User: The target is a DUF3168 domain-containing protein from Pullulanibacillus.

Target sequence: MSAIVDAFNLVSSEDNPLGFNPDYVFNYFIPDKMPDGTPKEQVSVLVLLTDIQNIPGDYSSNVSHSVEGKVQIQIWYEFTDTSDYETLLRKYMEANGFYMYNSYTDKDPDIEKLYLTAKFNKNTFD

Starting minibinder: NDLVRRFLSDPRVQYLFRDLLRLLIRDGSRDADRLQQAMQQFAQPGGSPEEFEDWLSGRVPNDPEARELAEAMIQQMRRLEAQ

All structures and binding effects discussed here are predicted, not measured.

What does P11K/Q14E/Q40V do to the binder?

Advisor: It ranks worse than the start, which remains the baseline. The model cannot place either version reliably on the target, so there are no contacts to explain the drop.

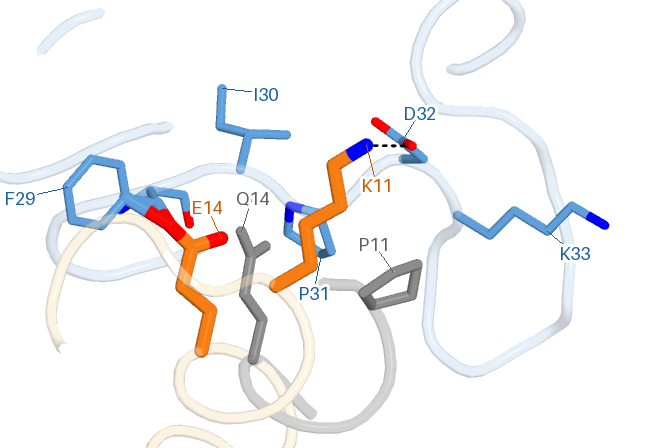
Binder mutations Q14E and P11K with target residues F29 to K33, showing old side chains in gray, new ones in orange and the target in blue. These views use one predicted model apiece and draw its polar contacts as dashes; the discussion ignores those that don't recur across predictions.

User: What about R22A?

Advisor: The binder is predicted to bind worse, so the baseline stays. Alanine removes a long, charged side chain from helix 2, but with placement still uncertain, no particular interaction can be blamed.

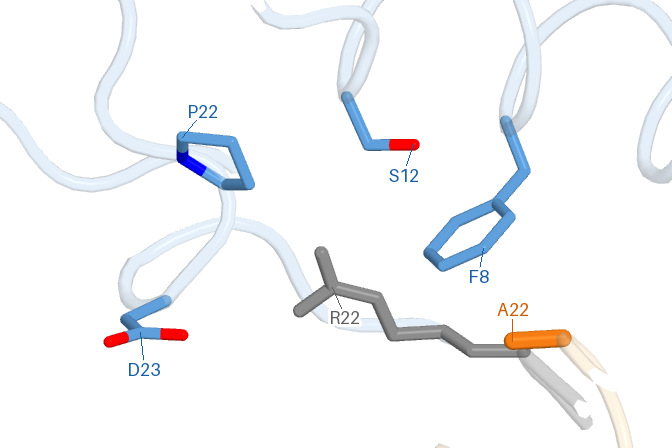
R22A with target residues F8, S12, P22 and D23.

User: How does L8P/D33E fare?

Advisor: Predicted affinity decreases, and the pair is dropped. Proline could disrupt binder helix 1, while glutamate lengthens an acidic side chain in helix 3. Neither version docks convincingly, so the cause remains open.

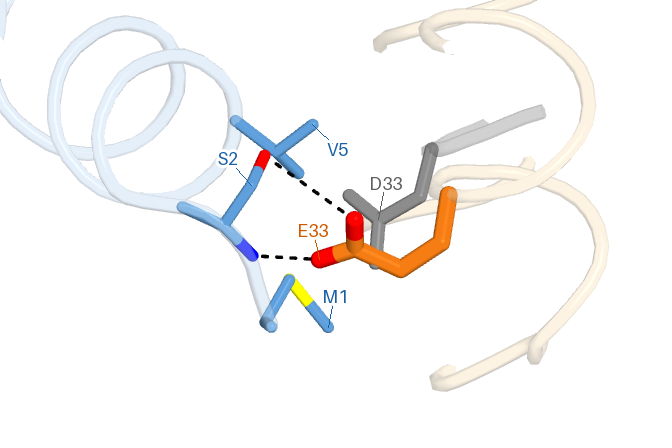
D33E with target residues M1, S2 and V5.

User: And L8R/F17L/I25L?

Advisor: This step ranks worse and is set aside. It puts a charge in binder helix 1 and reshapes two hydrophobic side chains in helix 2, with no trustworthy binding geometry to show which matters.

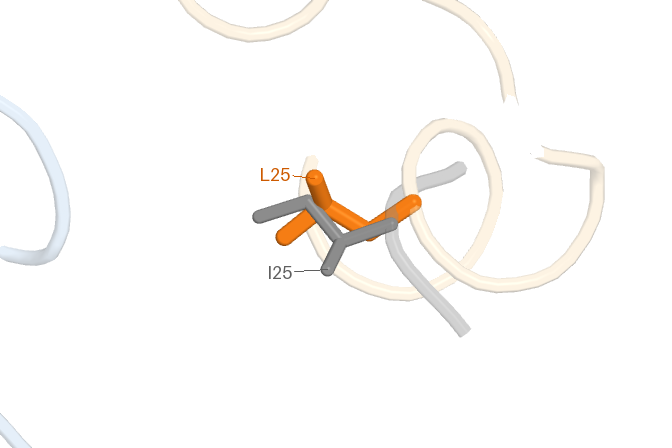
I25L, with the old binder laid onto the new pose and no target residue near enough to draw.

User: What happens with R18N?

Advisor: The binder is more likely to bind, by the model, and this becomes the baseline. A well-defined complex now emerges, in which binder N18, in helix 2, rests against target F8 and hydrogen-bonds to the backbone of target V25. A short, neutral amide plausibly fits beside that strand more easily than a long, charged arginine.

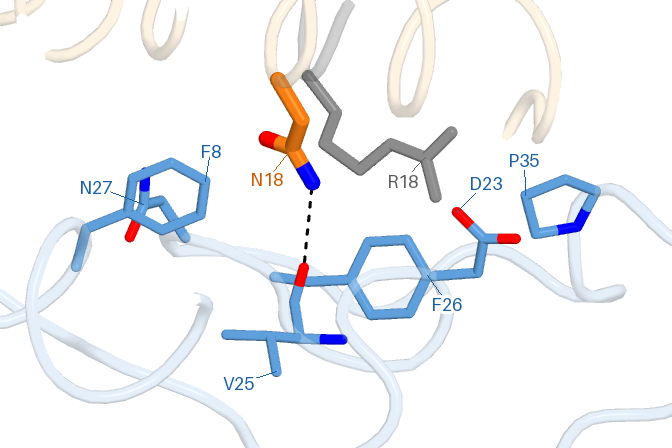
R18N with target residues including F8, V25, F26 and N27.

User: What does A32G do?

Advisor: It is predicted to destabilize the complex severely and is discarded. Binder A32, in helix 3, only grazes target V5, yet with glycine the model no longer settles on a placement. So small a contact hardly explains this. Glycine's flexibility may weaken the helix.

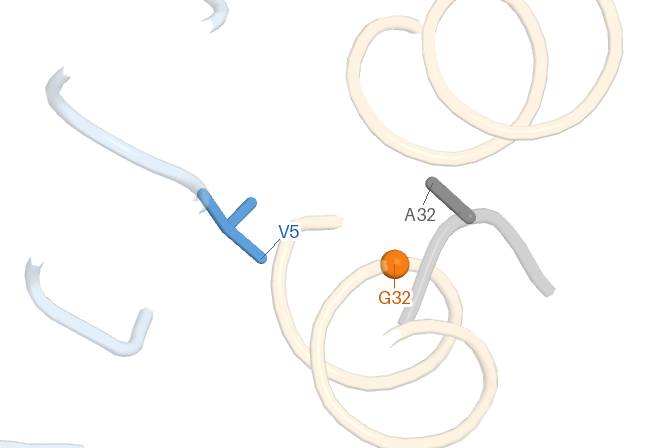
A32G with target V5.

User: How about Q40K?

Advisor: Predicted affinity increases, and the baseline takes on K40. Binder Q40, in helix 3, lies against target Y28 and hydrogen-bonds to target D51. Lysine keeps the Y28 contact, packs against D51 and forms a salt bridge with it. Pairing a positive charge with that carboxylate is the likely source of the gain.

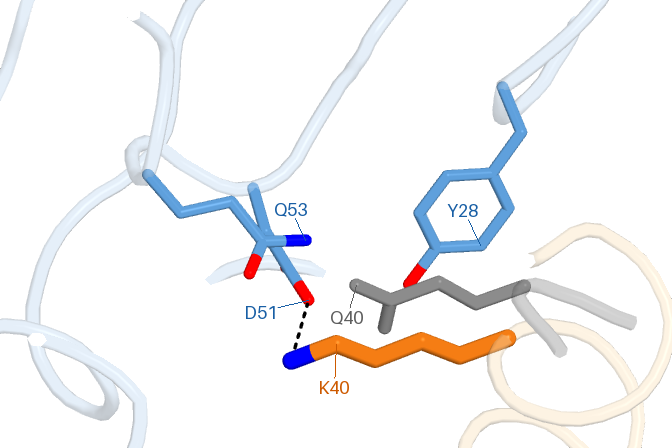
Q40K with target residues Y28, D51 and Q53.

User: What comes of R12E?

Advisor: The ranking is essentially unchanged, and the baseline keeps arginine. Neither side chain at this helix 2 position makes lasting contact with the target, which may be why a charge reversal matters so little.

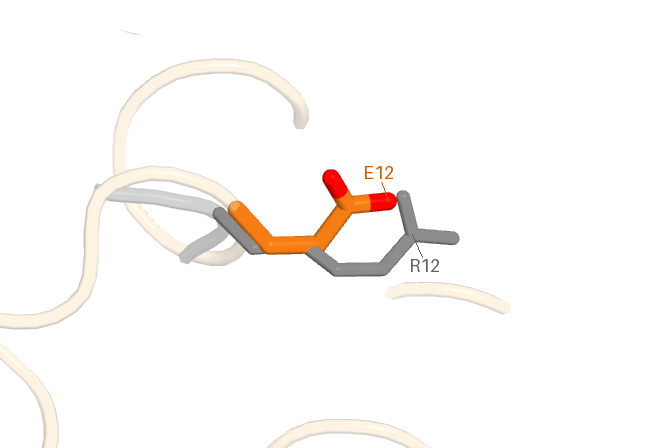
R12E, with no target residue near enough to draw.

User: And L8F/M39D?

Advisor: The pair is predicted to bind much worse and is dropped. In the baseline, binder L8 sits against target F29, and binder M39 brushes target Y28. After the mutations, the docking becomes unreliable. A bulky ring might fit poorly, or aspartate might disturb a hydrophobic part of helix 3, but this step cannot separate the two.

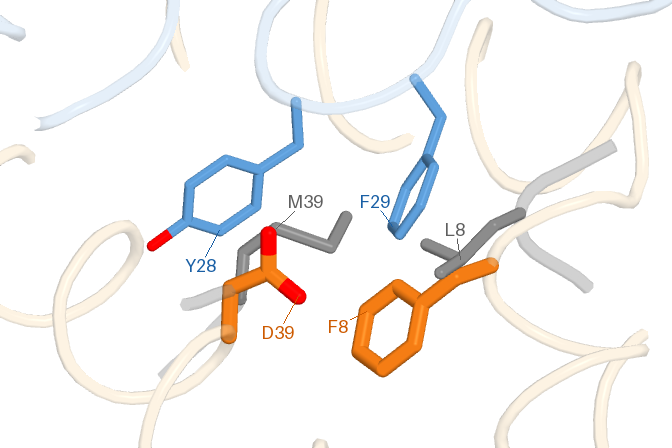
L8F and M39D with target residues Y28 and F29.

User: What does Q36N/R67K do?

Advisor: It ranks far better and becomes the baseline. Binder Q36, in helix 3, packs against target I4 and V5 and hydrogen-bonds to Y28. The shorter N36 gives up I4, packs against target V5 and Y28, and hydrogen-bonds to both N27 and Y28. Elsewhere, binder R22 stops packing against target P22.

Binder position 67, in helix 5, has no persistent target contact with either residue. A better-placed amide at 36 is therefore a plausible explanation, though neither mutation is tested alone.

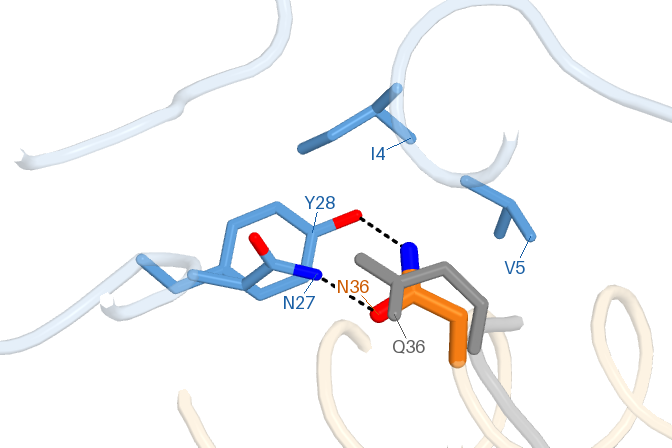
Q36N with target residues I4, V5, N27 and Y28.

User: How does Y15T/D33T turn out?

Advisor: Predicted affinity falls sharply, so the baseline holds. Binder Y15 normally leans on target P35, while binder D33 meets target M1 and S2, hydrogen-bonding to the serine's side chain and backbone. The mutant has no dependable placement. Threonine lacks aspartate's charge and tyrosine's ring, and it is a poor helix former, so either mutation could contribute.

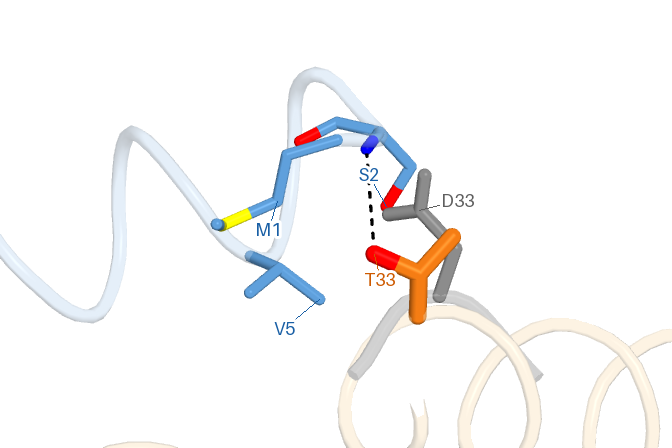
D33T with target residues M1, S2 and V5.

User: What about S9G/Y15G/D19R?

Advisor: This step is predicted to stabilize the complex, and all three mutations join the baseline. Binder G9, in helix 1, keeps the hydrogen bond that S9 makes to target D32, which runs between backbones and needs no side chain. Binder G15 only skims target P35, where tyrosine packs against it. Binder position 19 stays off the interface, and binder R22 loses a hydrogen bond to the backbone of target P22.

These contacts do not explain the gain. They do show that the ring at 15 is dispensable in this combination, which casts some suspicion on D33T in the previous step.

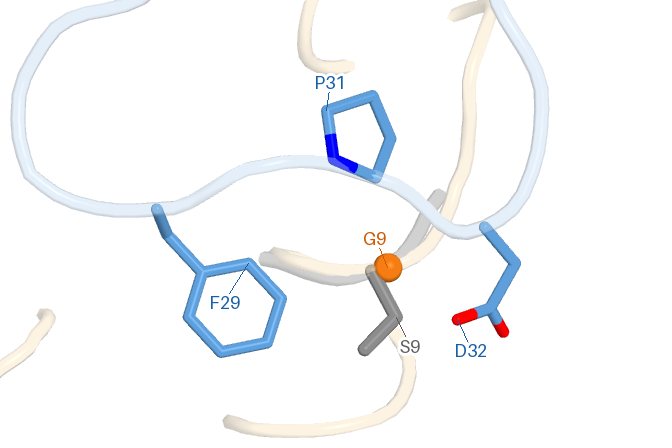
S9G with target residues F29, P31 and D32.

User: What happens with L8K/D10F/P11R?

Advisor: The design is far less likely to bind, by the model, and is not kept. Binder K8 loses leucine's contact with target F29. In the adjoining binder loop, D10 lightly touches target P31, whereas F10 packs against F29. Binder R11 trades proline's packing on target K33 for a salt bridge to target D32.

Binder Q14 and A43 also pick up contacts with F29, but the backbone hydrogen bond between binder G9 and target D32 disappears. The new interactions seem not to make up for disturbing the original fit around this target loop.

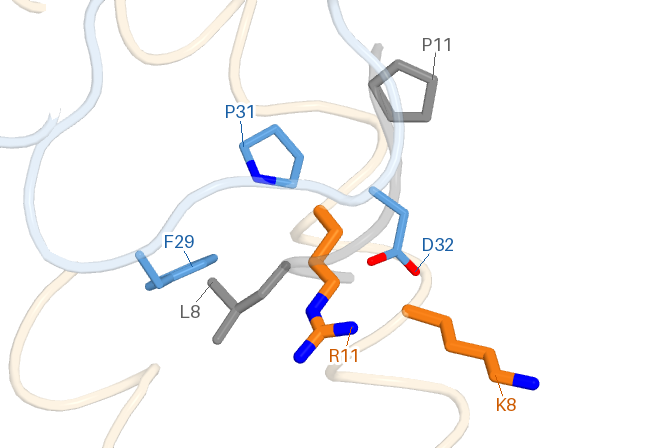
P11R and L8K with target residues F29, P31 and D32, the old binder laid onto the new pose.

User: And L8F alone?

Advisor: It is predicted to bind worse, so leucine stays. Both side chains pack against target F29, and with phenylalanine, binder V4 and A43 reach F29 too. The added contacts do not account for a drop, though leucine may simply fit the space better than a rigid ring.

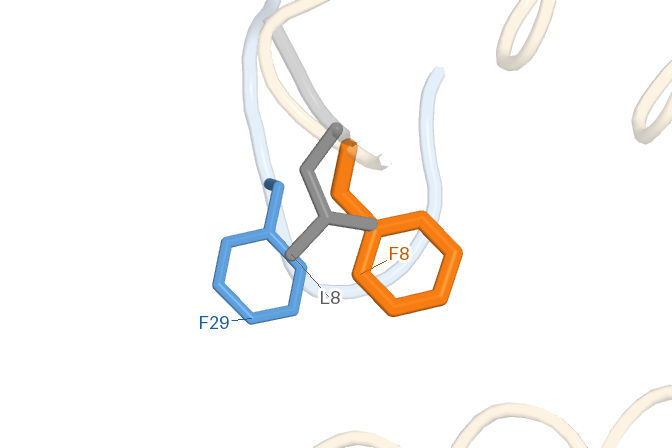
L8F with target F29.

User: How does G9R/R22I/I25M do?

Advisor: It ranks far worse, leaving the baseline as it is. Binder G9 supplies the backbone bond to target D32, binder R22 lies against target F8, and binder I25 nestles among target M1, V5, F8 and N9. With the mutations, the model loses confidence in the placement. Arginine might crowd the target loop, or the new helix 2 side chains might match the target helix poorly, but no single cause is isolated.

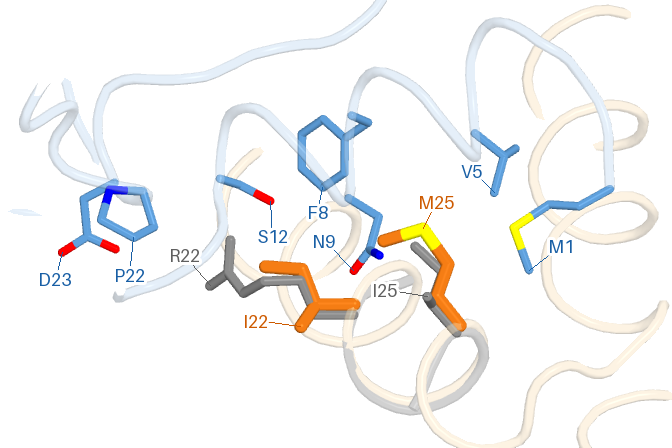
I25M and R22I with target residues including M1, V5, F8, N9 and P22.

User: What about N1S?

Advisor: Predicted affinity stays about level, and the baseline keeps N1. This swaps one small polar residue for another at the binder's N-terminus, where neither consistently touches the target.

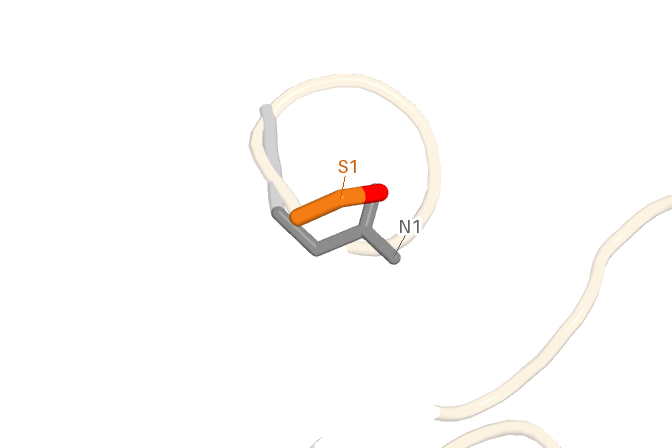
N1S, with no target residue near enough to draw.

User: What does L21I do?

Advisor: It is predicted to destabilize the complex strongly and is dropped. Both residues at this helix 2 position pack against target F8, and binder R22 even regains its hydrogen bond to the backbone of target P22. The contacts thus leave the loss unexplained. Isoleucine branches closer to the backbone, which could strain the helix or its packing.

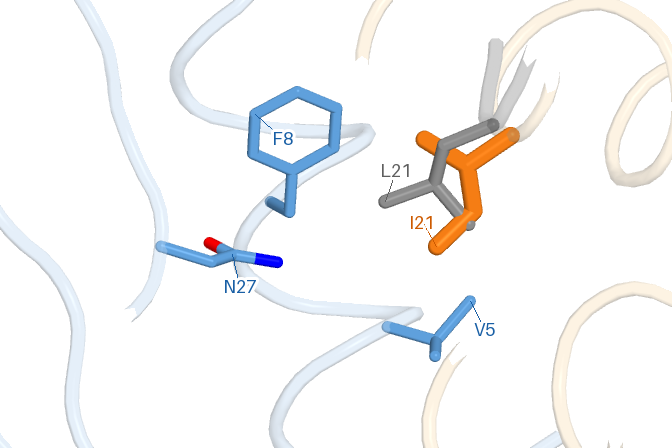
L21I with target residues V5, F8 and N27.

User: Which design comes out best overall, and what does this target want from a binder?

Advisor: The best is the baseline carrying S9G/Y15G/R18N/D19R/Q36N/Q40K/R67K. It ranks far better than the start and has a confidently predicted interface.

Its sequence: NDLVRRFLGDPRVQGLFNRLLRLLIRDGSRDADRLNQAMKQFAQPGGSPEEFEDWLSGRVPNDPEAKELAEAMIQQMRRLEAQ

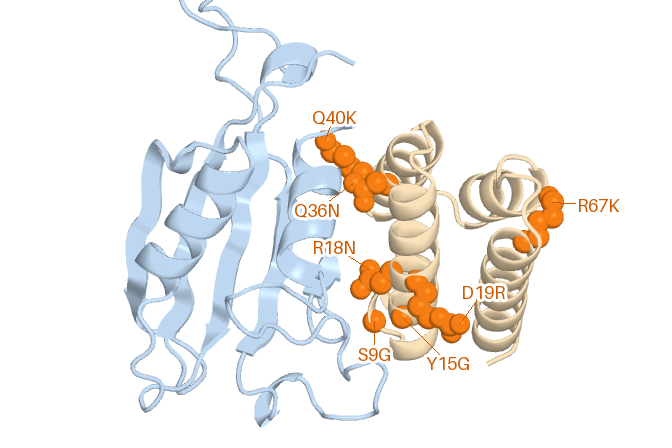
The whole final complex, with the target in pale blue, the binder in pale orange and side chains that differ from the start as orange spheres.

The predictions favor nonpolar packing on the target helix around V5 and F8, supplied by binder L21, I25 and the stem of R22. Beside this, they favor short amides: binder N18 for the backbone of target V25, and binder N36 for target N27 and Y28, although N36 is only tested in a pair. They also favor a positive charge at binder 40, opposite target D51.

At the edges, the favored design holds target M1 and S2 with binder D33. Along the target loop, binder L8 covers F29, G9 bonds to the backbone of D32, and P11 meets K33. Binder Q14 packs against target F26 and P31 and bonds to the backbone of F29. Apart from L8, these edge positions are only mutated in groups, so their individual needs are less certain.

Binder positions 1 and 12 tolerate the polar swaps tried. The predictions argue against glycine at binder 32, alanine at 22, isoleucine at 21 and phenylalanine at 8. The last two suggest that this target needs hydrophobic side chains of the right shape, and that extra contacts alone do not improve predicted binding.